The target is a DUF2267 domain-containing protein from Halogranum.

Target sequence: MNYDEFVRTVQAQSDLQTESAVAAAAESILSVLGERLSHGQAEDLAAGLPDNLAAAVTQSDGNADEFDADEFIERVRRREEEHAELDGNDAATHVRSVLVGLTESTDDDRWDDTLAQLPEDFQRLYEA

Starting minibinder: QPFSFAPLFRALAEFALEARANGNGGDDEALSLFFSLLDYIFRREARKQGISFEEYARRAFREQ

Folding the sequences together gives this model.
Amino acid sequence: MNYDEFVRTVQAQSDLQTESAVAAAAESILSVLGERLSHGQAEDLAAGLPDNLAAAVTQSDGNADEFDADEFIERVRRREEEHAELDGNDAATHVRSVLVGLTESTDDDRWDDTLAQLPEDFQRLYEA
Amino acid sequence: QPFSFAPLFRALAEFALEARANGNGGDDEALSLFFSLLDYIFRREARKQGISFEEYARRAFREQ
């Protein structure tokens, strides 16, 4: 992963103005994502991340919590409120910007397999 | 050592489908967020492979 490119991409698409703010938002988001993932899934994702983000996504105890999309965003908001430089009311924007930045700055050699796991209902959005 | 976004995108798709089932057909902020992320990623990946977005989407959703 190219960390400087990640930071610049997130800054271009958000109000996060410093490297430390980008890192705090990314760590908050990946920590919450790690709570949803199994240990093996978290380790697979962490393999392409720098140390701080890898630590964030793997900090769960390996029991995947079941929570929905609204709770995901709410958990991100609560973690961001622990950081003076973040505005938790912008959590959804930070989620979008960070996840876009991850995909821009990291290559996935298995994109075809990744996309094949998408649910059938999502496929209908792209059918002619 | 292979790195994969598969766990992330599976979680995003599950979040979007759960929001659609609970949020009355897609006006939910969470559904809009996760769908726009997937749409952005598909279009970017099509450009990287040098094929049209429509061809890429067809490949991605035809199953194996």

All structures and binding outcomes here are computed predictions, not measurements.

The first variant changed the binder's Q to S at position 1, Y to H at 40 and A to R at 57. Q1 had grazed the target's A47, Y40 had touched its V100 and hydrogen-bonded to E104, and A57 had lacked a steady partner. Carrying these changes, the binder was predicted to attach more firmly, and it became the running best. H40 kept the hydrogen bond, and R57 reached the target's Y126, a possible source of the gain.

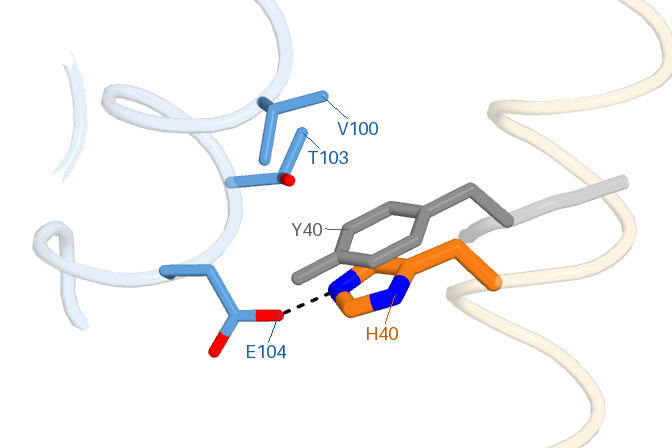
Y to H at position 40, with the old side chain gray, the new one orange and target residues V100, T103 and E104 blue. In every panel, a dashed line is a polar contact in that particular model; only those that persist from model to model count as bonds in the text.

Next came A to I at position 11, A to R at 13 and R to H at 44. A11 had brushed the target's L33, R36 and L37, A13 had rested against its P119 and F122, and R44 had bonded to its E104 and T103 backbone. I'd call this a heavy loser for predicted binding. No reliable pose emerged, so crowding and the loss of R44's bonds were only possible explanations.

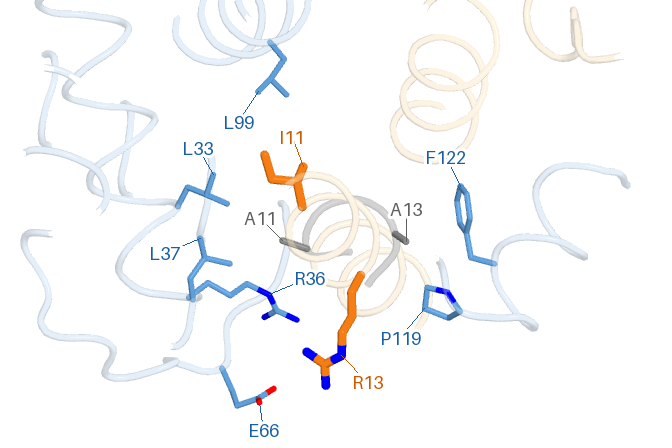
A to I at position 11 and A to R at 13, overlaid on the earlier pose near target L37, P119 and F122.

Changing P to R at position 7 replaced a ring that lay against the target's L37 and Q41. This variant was expected to bind less tightly than the running best. R7 only skimmed the target's D44, suggesting that a long, charged side chain could not replace proline's compact packing.

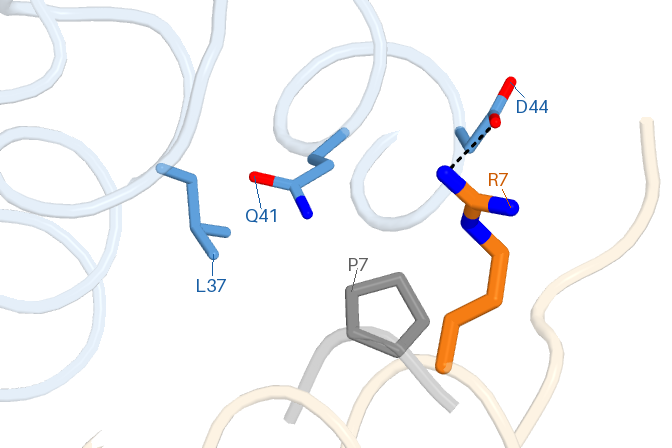
P to R at position 7, with target L37, Q41 and D44.

Another change was F to R at position 5, where the ring had contacted the target's L45, L102, T103, T106, D108 and W111. The modelled hold was looser. R5 retained only T106, probably because its charge suited this partly hydrophobic patch poorly.

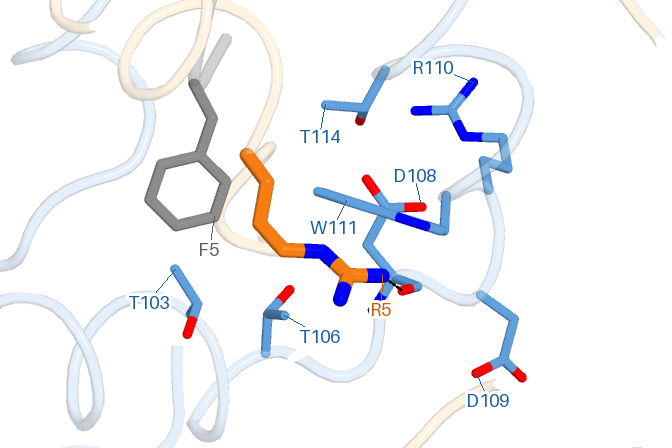
F to R at position 5, with target T106, D108 and W111.

One variant combined F to Y at position 3, R to I at 44 and R to Y at 57. F3 had nestled among the target's L45, A47, G48, T106 and D108, R44 had held its T103 and E104, and R57 had touched its Y126. Relative to the running best, the predicted interaction was far weaker. Without a trustworthy pose, contacts could not explain why.

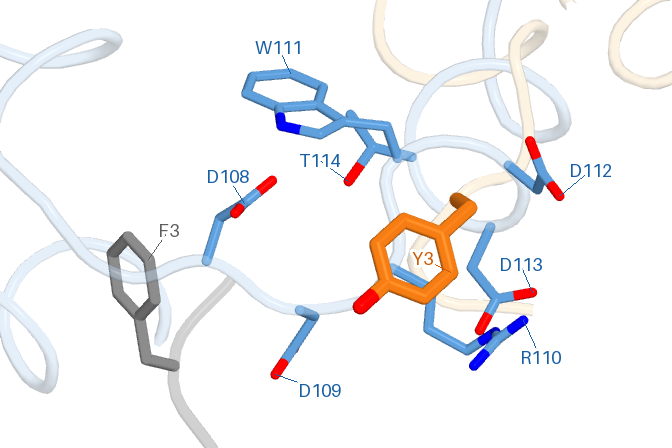
F to Y at position 3, overlaid on the earlier pose near target D108, R110 and W111.

D to N at position 27 was tried with R to E at 44 and Y to F at 56. D27 had no lasting contact, R44 had paired with the target's E104, and Y56 had hydrogen-bonded to its D112 and touched L115. The binder ranked far below the running best in predicted binding and could not be placed reliably. Repulsion between the new glutamate and the target's E104 may have contributed.

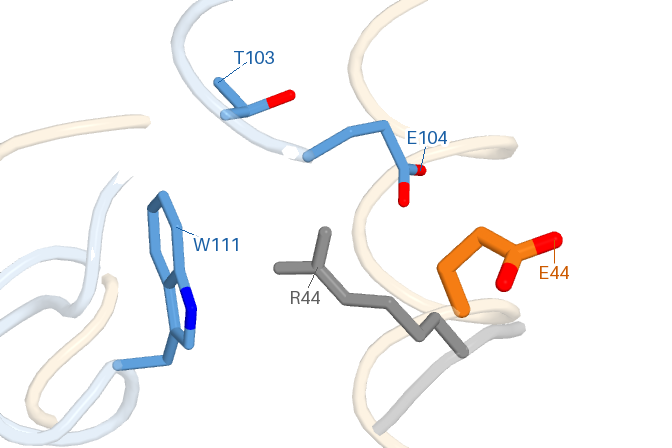
R to E at position 44, overlaid on the earlier pose near target T103, E104 and W111.

Then came E to D at position 45 and Q to M at 64. E45 had leaned on the target's W111, while Q64 had touched its A116 and hydrogen-bonded to Q123. Carrying both, the binder was predicted to attach about as firmly, and neither was kept. D45 still met W111, while M64 only brushed the target's E127. A new hydrogen bond from binder S36 to target R96 may have offset the losses.

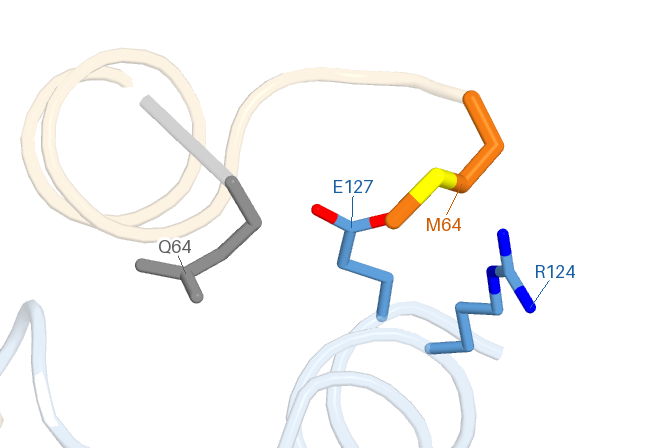
Q to M at position 64, with the old binder overlaid on the new pose near target R124 and E127.

F to L at position 5 replaced the ring lying among the target's L45, L102, W111 and their neighbours. I'd call it a winner for predicted binding, and it was carried forward. L5 touched the target's D108 and hydrogen-bonded to it through the backbone, while binder S4 gained a bond to target T114. Unlike arginine, the smaller, nonpolar leucine may have let this segment settle without burying a charge.

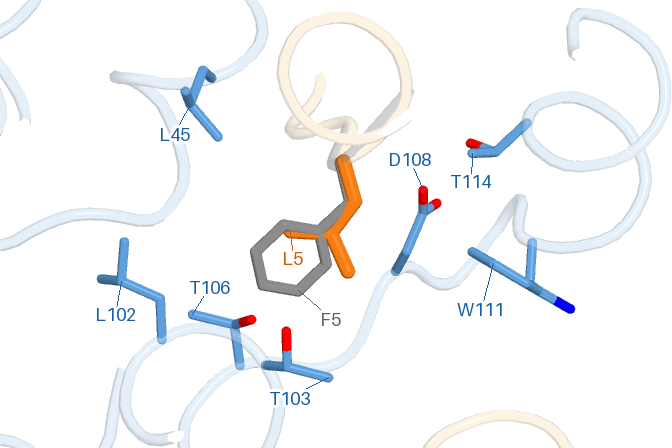
F to L at position 5, with target L45, D108, W111 and T114.

A to L at position 16 and A to R at 21 enlarged two residues without steady target partners. The variant was expected to bind less tightly than the running best. L16 merely grazed the target's A69 and F122, and R21 found no partner. Binder S4 lost a backbone bond to target D44, though the link to these distant changes was unclear.

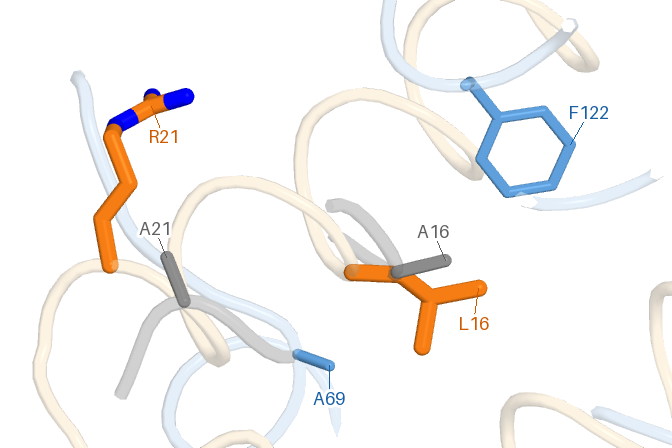
A to L at position 16 and A to R at 21, with target A69 and F122.

The next changes were A to D at position 30, which had no stable contact, and F to R at 35, which had touched the target's F122, L125 and Y126. The computed hold was about the same, so the running best stayed. R35 still lay against Y126 and hydrogen-bonded to the target's backbone at L125, Y126 and A128, perhaps compensating for lost aromatic packing.

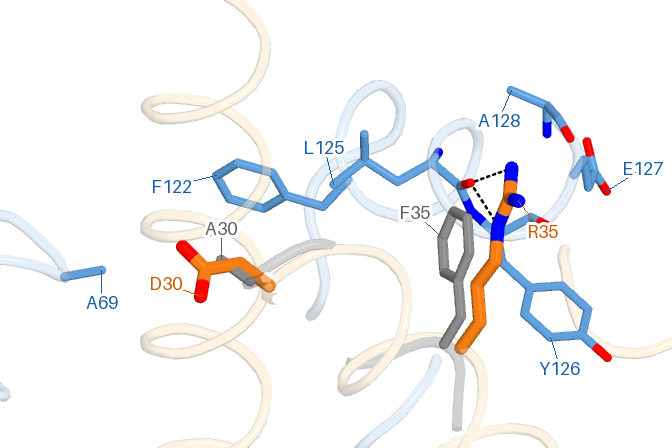
F to R at position 35 and A to D at 30, with target A69, L125, Y126 and A128.

P to T at position 7 accompanied F to I at 15. P7 had rested on the target's L37 and Q41, and F15 had spanned its R36, F67, D68, A69 and F72. Relative to the running best, the modelled interaction was weaker. T7 traded L37 for the target's L45, and I15 no longer reached F67. Losing either proline's rigidity or phenylalanine's broad face could have been responsible.

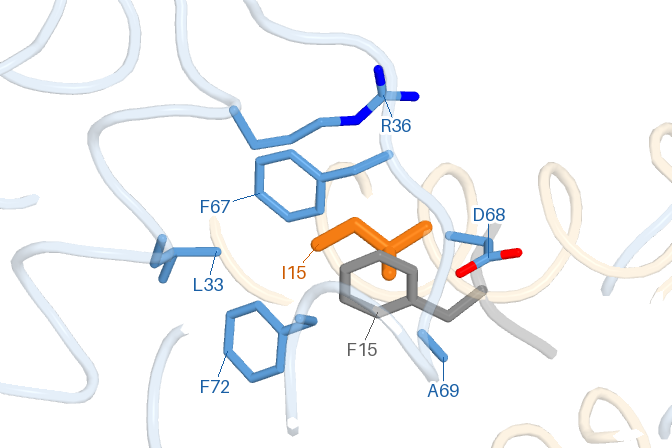
F to I at position 15, with target R36, F67 and F72.

P to D at position 2 was paired with F to Y at 61. P2 had skimmed the target's D44, A47 and R110, and F61 had contacted its L115, Q123, Y126 and E127. The binder ranked below the running best in predicted affinity. Y61 lost L115, and D2 put a negative charge near the target's D44, either of which might have hurt.

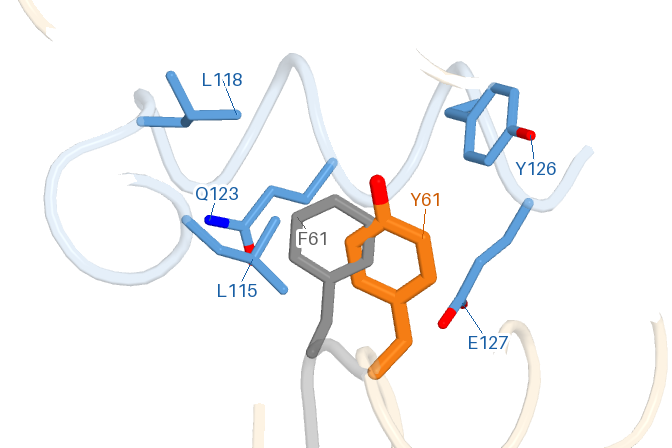
F to Y at position 61, with target L115, Q123 and Y126.

Another variant changed P to S at position 2, E to S at 14 and F to I at 15. P2 had made only glancing contacts, E14 had formed a salt bridge with the target's R36, and F15 had covered the patch around its F67. Carrying these, the binder was predicted to attach far less firmly. S2 hydrogen-bonded to the target's R110, but S14 reduced the salt bridge to a hydrogen bond and I15 again missed F67. Those losses probably outweighed the gain.

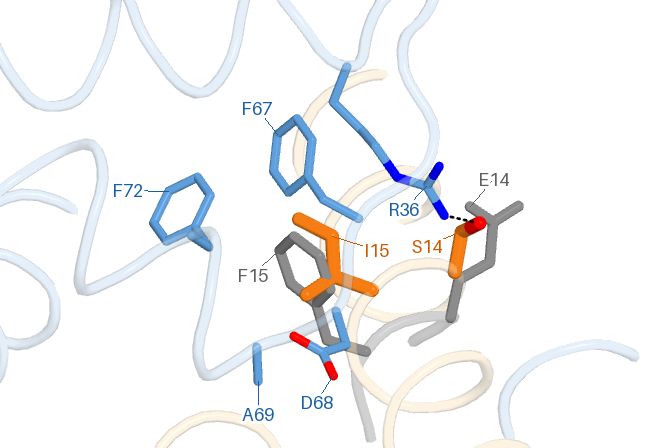
F to I at position 15 and E to S at 14, with target R36, F67 and F72.

F to L at position 3 came with R to A at 44 and E to P at 45. F3 had sat between the target's L45 and D108 regions, R44 by now bonded to its D107 and the T103 and T106 backbone, and E45 had touched its W111. I'd call this a major loser for predicted binding. No dependable pose was found. Alanine could not supply arginine's bonds, and proline may have disrupted the second helix.

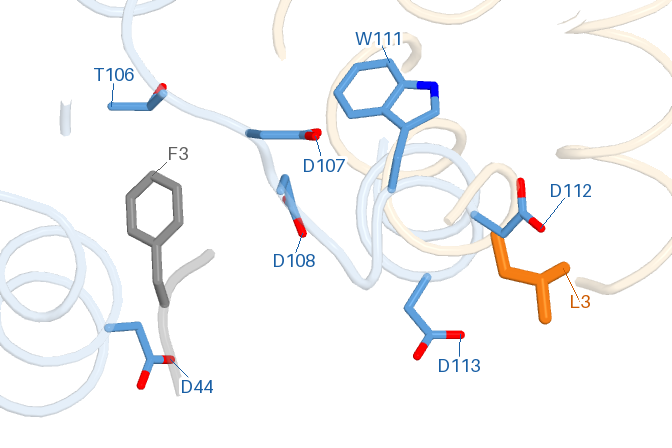
F to L at position 3, overlaid on the earlier pose near target T106, D107 and D108.

P to S at position 2 was also combined with S to E at 36. P2 had lightly touched the target's D44, A47 and R110, and S36 had just reached its R96. The variant was expected to bind more tightly than the running best, and replaced it. E36 formed a salt bridge with R96 and touched the target's V100. S2 hydrogen-bonded to R110, and binder F3 gained backbone bonding to target D109. Charge pairing, a more adaptable loop or both may have helped.

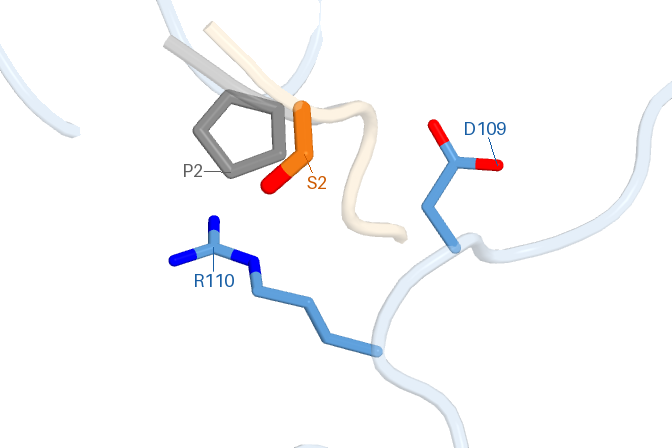
P to S at position 2, with target D109 and R110.

The change A to K at position 6 lengthened a side chain tucked against the target's T114. The predicted hold was far looser. K6 contacted the target from D108 to W111, but the pose shifted and binder S2 lost its side-chain bond to R110. Lysine probably did not fit the space alanine had filled.

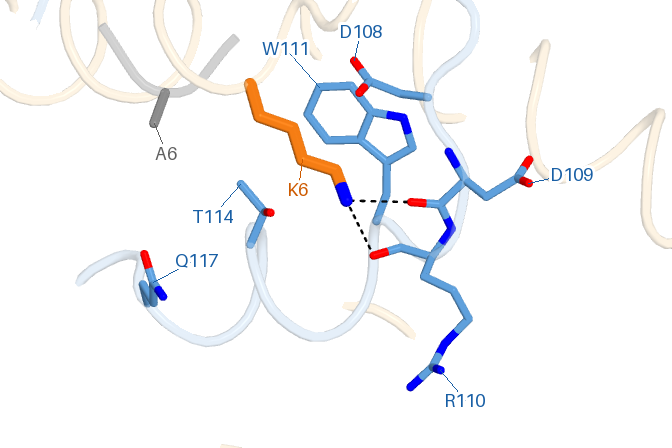
A to K at position 6, with target D108, W111 and T114.

F to I at position 15 was joined by R to A at 20 and E to A at 63. F15 had covered the target's F67 and F72 patch, R20 had grazed its L125, and E63 had no steady partner. Relative to the running best, the computed interaction was much weaker. I15 lost both aromatic partners, a plausible cause, although the alanines may also have mattered.

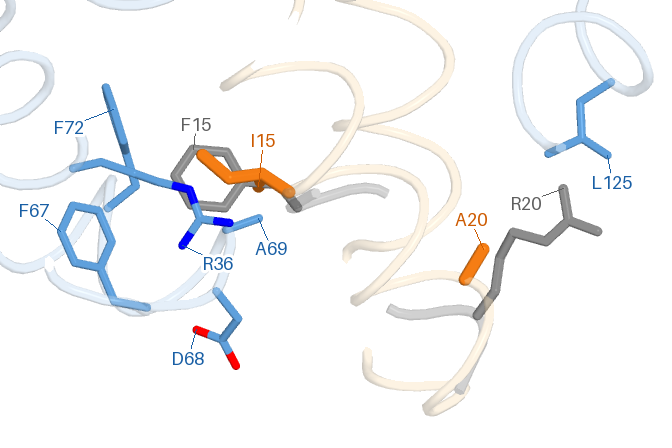
F to I at position 15 and R to A at 20, with target F67, F72 and L125.

The overall best design carried S1, S2, L5, E36, H40 and R57. It had a confidently modelled interface and was predicted to bind far better than the start.

Final sequence: SSFSLAPLFRALAEFALEARANGNGGDDEALSLFFELLDHIFRREARKQGISFEEYRRRAFREQ

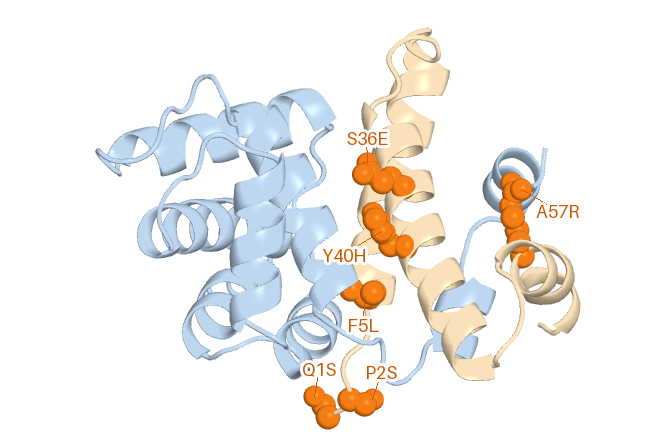
The final complex, with the target pale blue, the binder pale orange and side chains that differ from the start as orange spheres.

The predictions favored a hydrophobic core, with binder F9, F34, L38, I41, F42 and F61 covering the target's W111, L115, L118, F122 and Y126. Near the binder's N terminus, where F3 packed broadly, single changes supported leucine over phenylalanine at 5, a small alanine at 6 and a compact proline at 7. Long, positive side chains fared poorly at all three. An aromatic ring seemed preferable at 15, since every isoleucine variant lost the target's F67 and ranked lower, though each carried other changes.

Around that core, the favored design paired binder E14 with target R36, E36 with R96, and R44 with D107. Hydrogen bonds ran from binder S2 to target R110, H40 to E104, and R57 to the Y126 backbone. None of these positions was changed alone, but every variant that replaced R44 lacked a reliable pose. Overall, the predictions favored preserving these polar partners and avoiding extra bulk or charge where small or nonpolar residues already fitted.